# Mutating a minibinder against an AlpA family phage regulatory protein

The target is an AlpA family phage regulatory protein from Acidobacteriota.

Target sequence: MDMDEITGKTSIKSVQQTADVKVRAKLRLGEVERLIKKYRIIVPCLSRQTLQSMCEDGTFETAGSRPTRLGWLVYEDSFWKWARGMEINL

Starting binder sequence: SPYYLAYVRPKPVGDKVVLVVVFIEQKHPPKKNYTEDEWQEGNKIVRFRVEIKEKNGKPIAKITAKSEKETIIKTVEVEPGGKVIVEIPI

This is the structural model for those sequences.
């Protein structure tokens, strides 16, 4: 299943197609959690502790190698790459 | 040995539900060694359970999926980053 079914938006693909743009959108872990729940990417939703571990082990690409004052900041394109990995054809 | 929990992405495909089962490493022993949930659309329901037990130092997952039509049981050795596909008619 293509990324379009997960998000229902073409704009995410358009941003990825212009990947030479240097600014990358970032998500706090609360936002990651909400996206997983909203789209039921997997069930049950990952715990905050598991999300933190996925930042630490590199499953999610993050801004910096440590959490910021705002916690971990996950690059949104990395999150959707992970989410696409949950599809049948991967 | 690492600890794992199972997570599931259910997806309807025609007259079946496809369960994509993924195993995510945990830093600490989880409180329970299983994951269970259901997918429902209208009057069609698939219930699933994934239990992970250790045999001879290796994590073994037992995946049970049940619909009105049948019950499917699949047993696999857990692999890091691995995915297991289970299809069940509905």
């Amino acid at each position: 299943m293509d990324m379009d079914e997960i998000t229902g938006k073409t704009s995410i693909k358009s941003v990825q197609q212009t990947a030479d743009v240097k600014v990358r959108a970032k998500l706090r872990l609360g936002e990651v959690e909400r996206l997983i729940k909203k789209y039921r990417i997997i069930v049950p939703c990952l715990s905050r502790q598991t999300l933190q571990s996925m930042c630490e082990d590199g499953t999610f690409e993050t801004a910096g190698s440590r959490p910021t004052r705002l916690g971990w900041l996950v690059y949104e394109d990395s999150f959707w790459k992970w989410a696409r990995g949950m599809e049948i054809n991967l | 040995s690492p600890y794992y929990l199972a997570y599931v992405r259910p997806k309807p495909v025609g007259d079946k539900v496809v369960l994509v089962v993924v195993f995510i490493e945990q830093k600490h022993p989880p409180k329970k060694n299983y994951t269970e949930d259901e997918w429902q659309e209208g009057n069609k329901i698939v219930r699933f359970r994934v239990e992970i037990k250790e045999k001879n130092g290796k994590p073994i997952a037992k995946i049970t999926a049940k619909s009105e039509k049948e019950t499917i049981i699949k047993t696999v050795e857990v692999e890091p980053g691995g995915k297991v596909i289970v299809e069940i008619p509905i």

All structures and binding effects described here are computed predictions rather than measurements.

## Val13→Leu + Lys27→Asn

The starting binder is the first reference, the design against which mutations are made and judged. Its Val13, in strand 1, has no steady target contact, while Lys27, in a loop, forms a salt bridge with target Glu56. Changing them to leucine and asparagine gives a predicted loss. The binder can no longer be placed confidently on the target, possibly because nothing replaces the bridge.

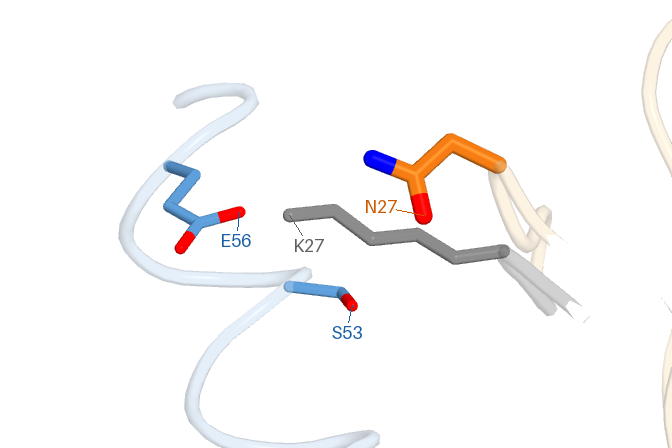
Lys27→Asn near target Ser53 and Glu56, with the old side chain gray, the new one orange and target residues blue. Only one of the repeated predictions is pictured each time, with dashes for its possible hydrogen bonds; the description keeps to bonds found in a majority of the models.

## Lys27→Leu

This design changes only the lysine paired with target Glu56, now to leucine. The mutation is expected to hurt. No reliable binding mode emerges, which suggests that leucine finds no substitute contact on this polar stretch of target helix.

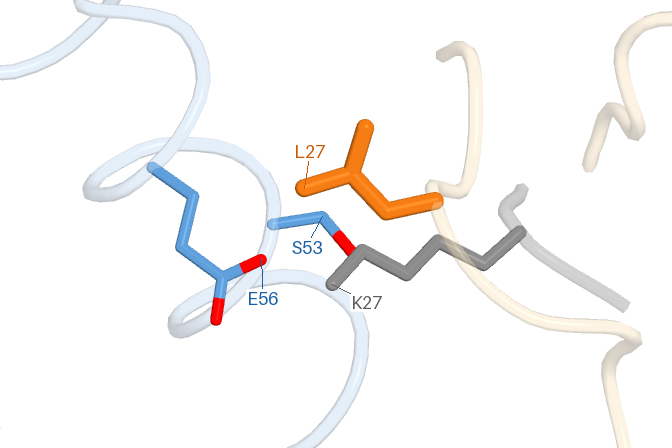
Lys27→Leu beside target Ser53 and Glu56.

## Val8→Thr + Arg9→Tyr

In strand 1, Val8 shares a backbone hydrogen bond with target Val43. Arg9 bonds to the backbone of target Arg40 and Ile41, lies against Ile41, Met86 and Glu87, and pairs with the charge of Glu87. Substituting threonine and tyrosine is computed to be unfavorable. The complex becomes uncertain; tyrosine probably cannot link the two target segments as arginine does, although threonine may also contribute.

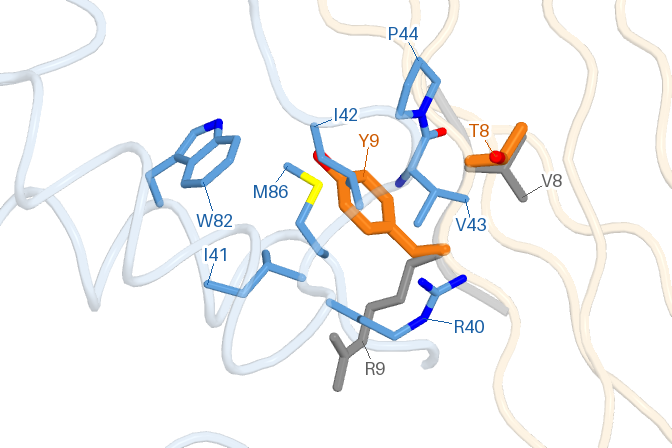
Val8→Thr + Arg9→Tyr, overlaid on the reference pose, with target Arg40 to Pro44, Trp82 and Met86.

## Val8→Leu

Val8, the backbone partner of target Val43, becomes leucine. The result is a predicted gain, and this design becomes the reference. The backbone hydrogen bond persists, while binder Thr35 and Phe48 lose their contacts with target Pro44 and Val43, respectively. These changes do not explain the gain.

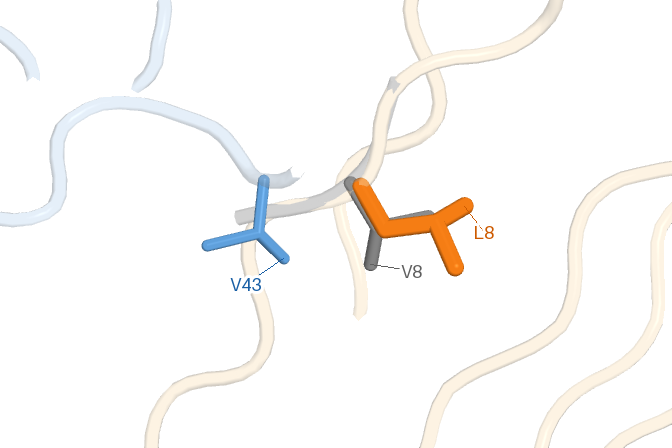
Val8→Leu next to target Val43.

## Gln26→Thr

Threonine replaces Gln26 of strand 2, which in the reference just grazes target Thr50. The predicted effect is strongly negative. The binder's position is left unresolved, perhaps because the shorter, branched side chain cannot carry a polar group as far as the target helix.

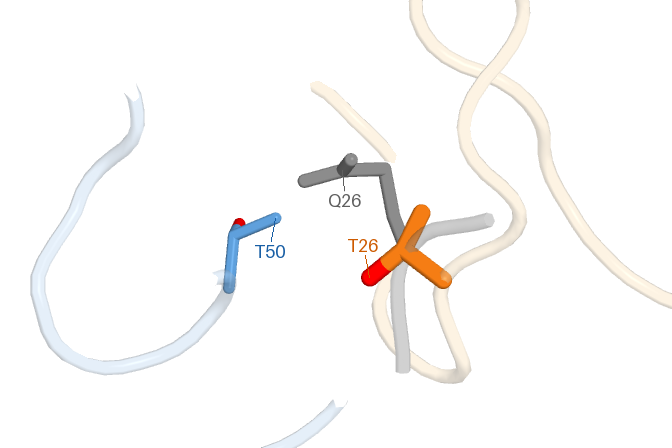
Gln26→Thr, overlaid on the reference pose, with target Thr50.

## Ile24→Trp

Ile24, in strand 2, lightly contacts target Ile42, Leu46, Thr50 and Met54. Enlarging it to tryptophan is predicted to be highly deleterious. No dependable complex is found. Light contact need not mean spare room, and the rigid indole may be too bulky for this mostly nonpolar patch.

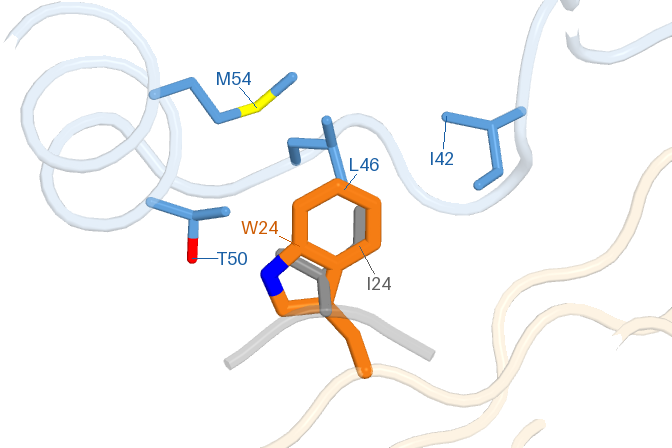
Ile24→Trp among target Ile42, Leu46, Thr50 and Met54.

## Asp37→Arg

Asp37, in strand 3, rests against target Val43. Reversing its charge with arginine brings a large predicted loss. The docking becomes unreliable, and a plausible cause is repulsion from nearby target Arg40, which an acidic residue would complement.

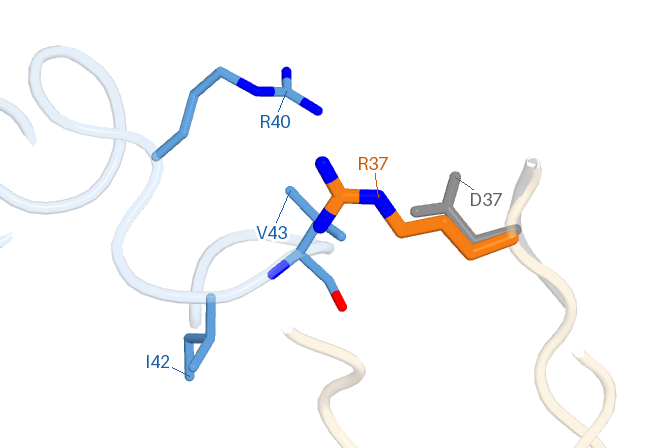
Asp37→Arg, overlaid on the reference pose, with target Arg40, Ile42 and Val43.

## Tyr7→Ile

Isoleucine replaces Tyr7, which sits in strand 1 against target Ile42, Pro44 and Leu46. This is expected to hurt badly. The binder finds no clear seat on the target. Although hydrophobic, isoleucine probably cannot cover this nonpolar loop surface as a broad aromatic ring does.

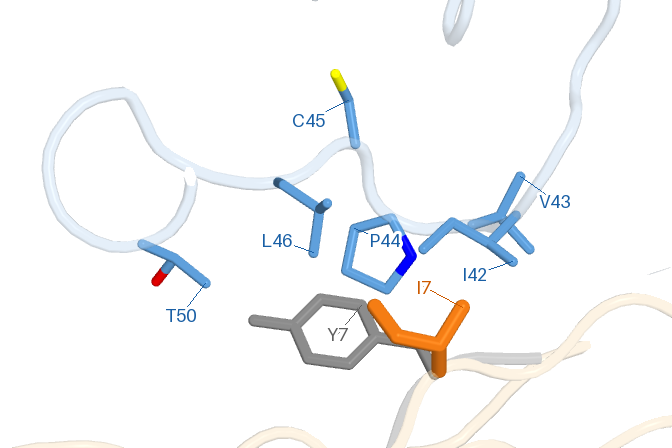
Tyr7→Ile, overlaid on the reference pose, with target Ile42 to Leu46 and Thr50.

## Val20→Lys + Glu25→Lys

Two strand 2 residues become lysine: Val20, which skims target Met86, Glu87 and Ile88, and Glu25, which has no steady partner. The pair is computed to be strongly favorable, and the design, still carrying Leu8, becomes the reference.

Lys20 hydrogen-bonds to the backbone of target Gly85 and Glu87 and lies along Ile88, while Lys25 makes no lasting contact. Binder Arg9 gains packing against target Glu87, and binder Val13 against target Leu90. The bond from Arg9 to target Arg40 and the salt bridge from binder Lys11 to Glu87 disappear. Lys20 offers an appealing explanation, since its hydrocarbon stem suits isoleucine and its amine suits backbone carbonyls, but this design does not separate the two mutations.

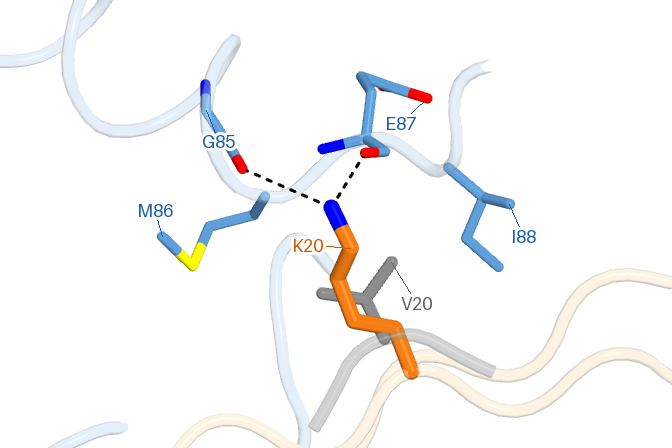
Val20→Lys beside target Gly85, Met86, Glu87 and Ile88.

## Tyr7→Glu + Lys27→Asn

Glutamate replaces the tyrosine covering target Ile42, Pro44 and Leu46, and asparagine replaces the lysine paired with target Glu56. A large predicted loss follows, with no well-defined complex. Putting a charge on a nonpolar patch is probably costly, though the lost salt bridge may add to the damage.

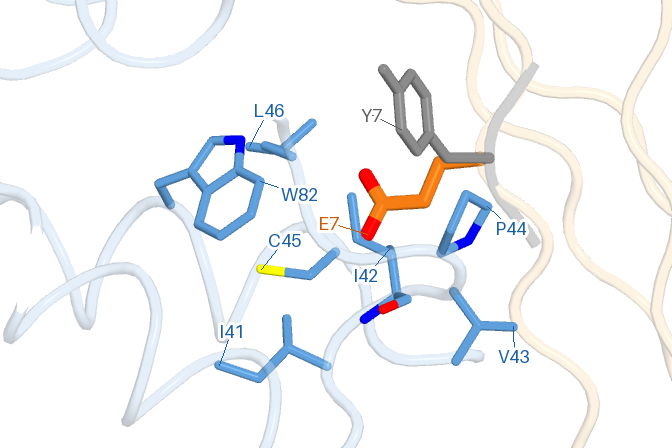
Tyr7→Glu, overlaid on the reference pose, with target Ile41 to Leu46 and Trp82.

## His28→Asn + Lys83→Leu

The binder's loop residue His28 hydrogen-bonds to target Gln49, and Lys83, in strand 7, to the backbone of target Gly85. Mutating them to asparagine and leucine is predicted to be very deleterious. The binding mode is uncertain. Leucine's side chain cannot donate a hydrogen bond and asparagine has less reach than histidine, so either mutation could be responsible.

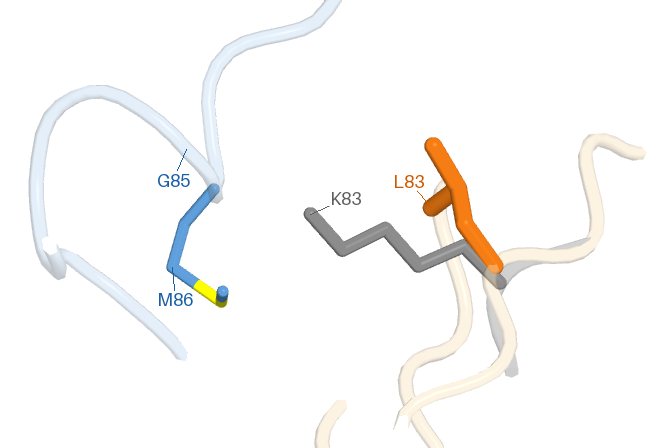
Lys83→Leu, overlaid on the reference pose, with target Gly85 and Met86.

## Tyr7→Phe + Leu8→Asp

Tyr7, against target Ile42, Pro44 and Leu46, becomes phenylalanine, while Leu8, backbone-bonded to target Val43, becomes aspartate. The predicted effect is sharply negative, and no trustworthy placement results. Phenylalanine keeps the ring, so suspicion falls on aspartate, a poor strand former that could disturb the backbone pairing. Neither mutation is tested alone, however.

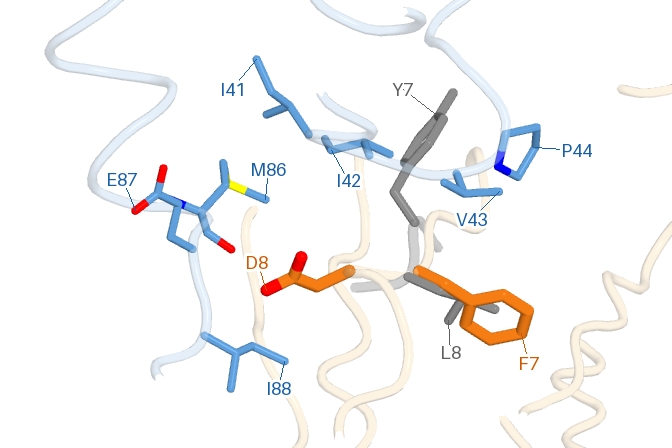
Tyr7→Phe + Leu8→Asp with target Ile41 to Pro44 and Met86 to Ile88.

## Lys20→Val + Thr75→Glu

Lys20, which bonds to target Gly85 and Glu87 and touches Ile88, returns to valine. Thr75, in strand 6 and without a steady target contact, becomes glutamate. The combination is computed to be unfavorable.

Val20 still touches Ile88 but makes neither hydrogen bond. Binder Arg9 and Lys11 regain their earlier links to target Arg40 and Glu87, while Arg9 loses packing against target Ile41 and Glu87, and binder Val13 leaves target Leu90. This near reversal occurs with Lys25 still present and supports a role for Lys20, though an effect of Glu75 cannot be excluded.

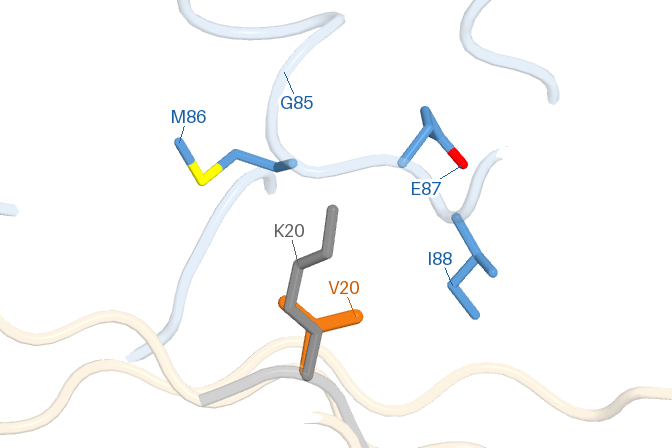
Lys20→Val beside target Gly85, Met86, Glu87 and Ile88.

## Pro10→His

Histidine replaces Pro10, a strand 1 residue with no steady target contact. The mutation gives a large predicted gain and is carried into the new reference.

His10 only brushes target Ile88. Elsewhere, binder Asp37 gains a salt bridge with target Arg40, and binder Arg9 loses contact with target Met86. The benefit may be indirect: proline restricts the backbone and lacks an amide hydrogen, so removing it could let the strand settle better against the target.

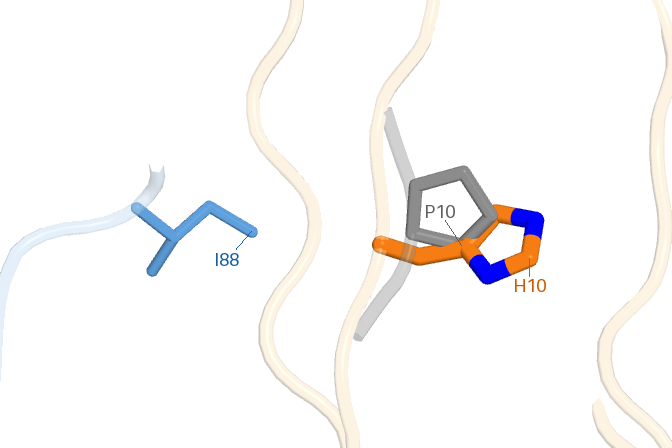
Pro10→His next to target Ile88.

## Asp37→Gln

Asp37 now pairs with target Arg40 as well as touching Val43. Exchanging it for glutamine is expected to hurt severely. The complex is no longer modelled with confidence. Since neutral glutamine and positive arginine both fare poorly here, the short, negatively charged side chain appears to matter.

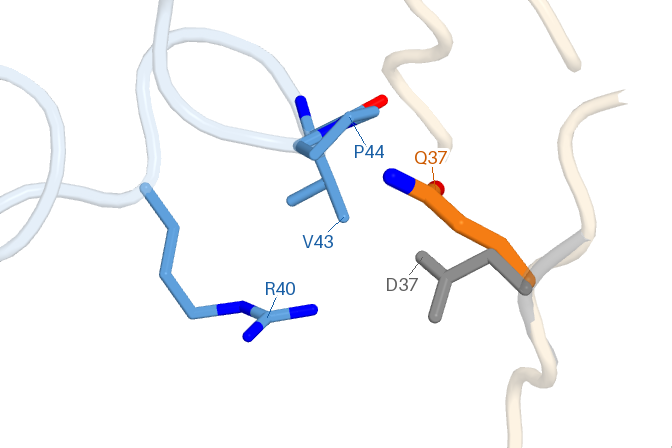
Asp37→Gln, overlaid on the reference pose, with target Arg40, Val43 and Pro44.

## Lys25→Ala

Lys25, in marginal contact with target Thr50, is shortened to alanine. The predicted effect is negative. Alanine keeps the same faint contact, so the contacts do not account for the loss; lysine may act through overall charge or the stability of strand 2.

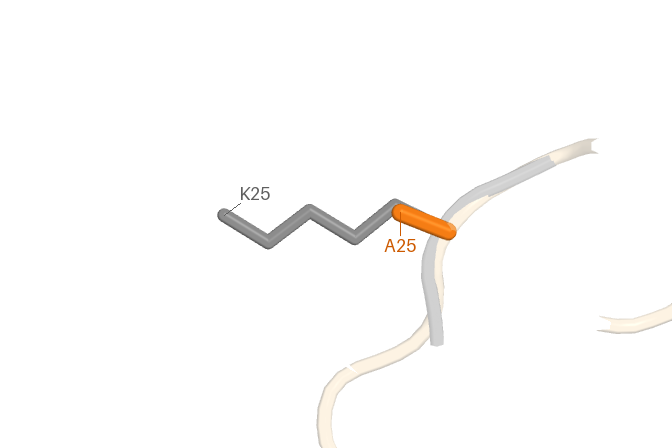
Lys25→Ala, with no target residue close enough to be drawn.

## Arg9→Asn + Val18→Asn

Arg9 bonds to the backbone of target Ile41 and lies against Ile41 and Glu87, while Val18, in strand 2, contacts target Ile88. Turning both into asparagine is computed to be highly unfavorable. Asn9 bonds instead to the backbone of target Met86, and Asn18 still touches Ile88. Asn9 is probably too short to span both target segments, and Asn18 is a polar partner for a nonpolar side chain, but their shares of the loss are unknown.

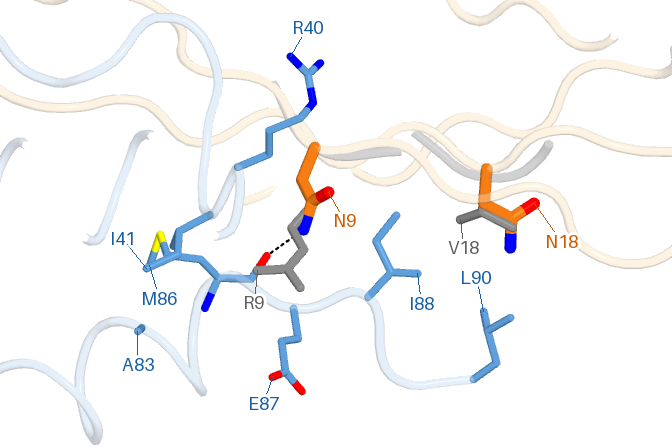
Arg9→Asn + Val18→Asn with target Arg40, Ile41, Ala83, Met86 to Ile88 and Leu90.

## Lys27→Tyr

Tyrosine replaces Lys27, the salt-bridge partner of target Glu56. The mutation is predicted to be roughly neutral, and the reference keeps its lysine. Tyr27 leans against target Ser53, and binder His28 gains packing against target Gln49. These contacts may make up for the bridge in a way that asparagine and leucine at position 27 do not.

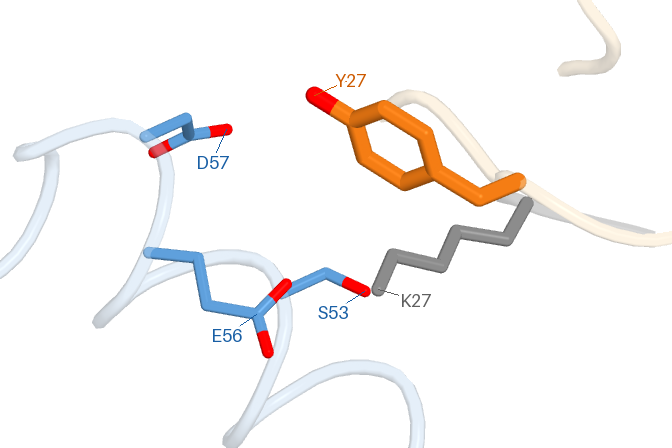
Lys27→Tyr near target Ser53, Glu56 and Asp57.

## Val8→Leu + Pro10→His + Val20→Lys + Glu25→Lys

The best design overall carries these four mutations, with a confidently modelled interface and a large predicted gain over the start.

Final binder sequence: SPYYLAYLRHKPVGDKVVLKVVFIKQKHPPKKNYTEDEWQEGNKIVRFRVEIKEKNGKPIAKITAKSEKETIIKTVEVEPGGKVIVEIPI

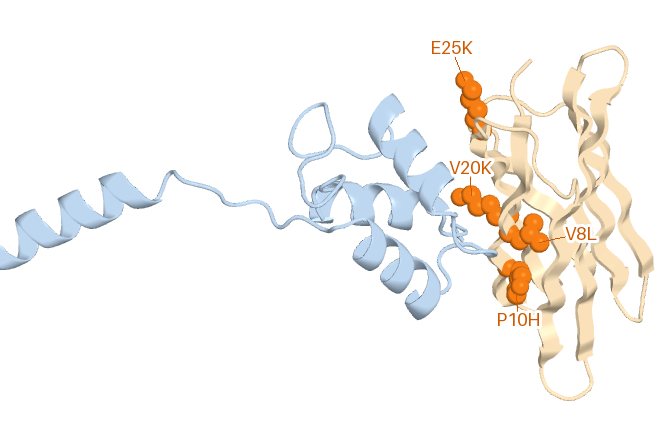
The whole final complex, with the target pale blue, the binder pale orange and the side chains that differ from the start as orange spheres.

## What the predictions favor against this target

Along the target loop from Arg40 to Leu46, the predictions favor a binder strand that pairs with the backbone of Val43. On that strand they prefer an aromatic ring at position 7, leucine over valine at 8, a long arginine at 9 to reach both target Ile41 and Glu87, and histidine over proline at 10. Aspartate at binder position 37 complements target Arg40.

Along the target's end, from Gly85 to Leu90, they favor nonpolar packing combined with hydrogen bonds to the backbone. Binder Val13, Val18 and Val22 meet target Leu90, Ile88 and Met86, respectively, while binder Lys20 and Lys83 donate the bonds. At the target helix, binder Gln26 bonds to Thr50, and position 27 accepts either lysine facing target Glu56 or tyrosine against target Ser53. Lysine is preferred to alanine at 25, for no evident contact reason.

The predictions argue against tryptophan at binder position 24, threonine at 26, leucine at 27, and removing the ring at 7 or the acid at 37. On the less direct evidence of paired mutations, they also discourage acidic residues at 7 and 8 and replacing the long basic side chains at 9, 20 and 83.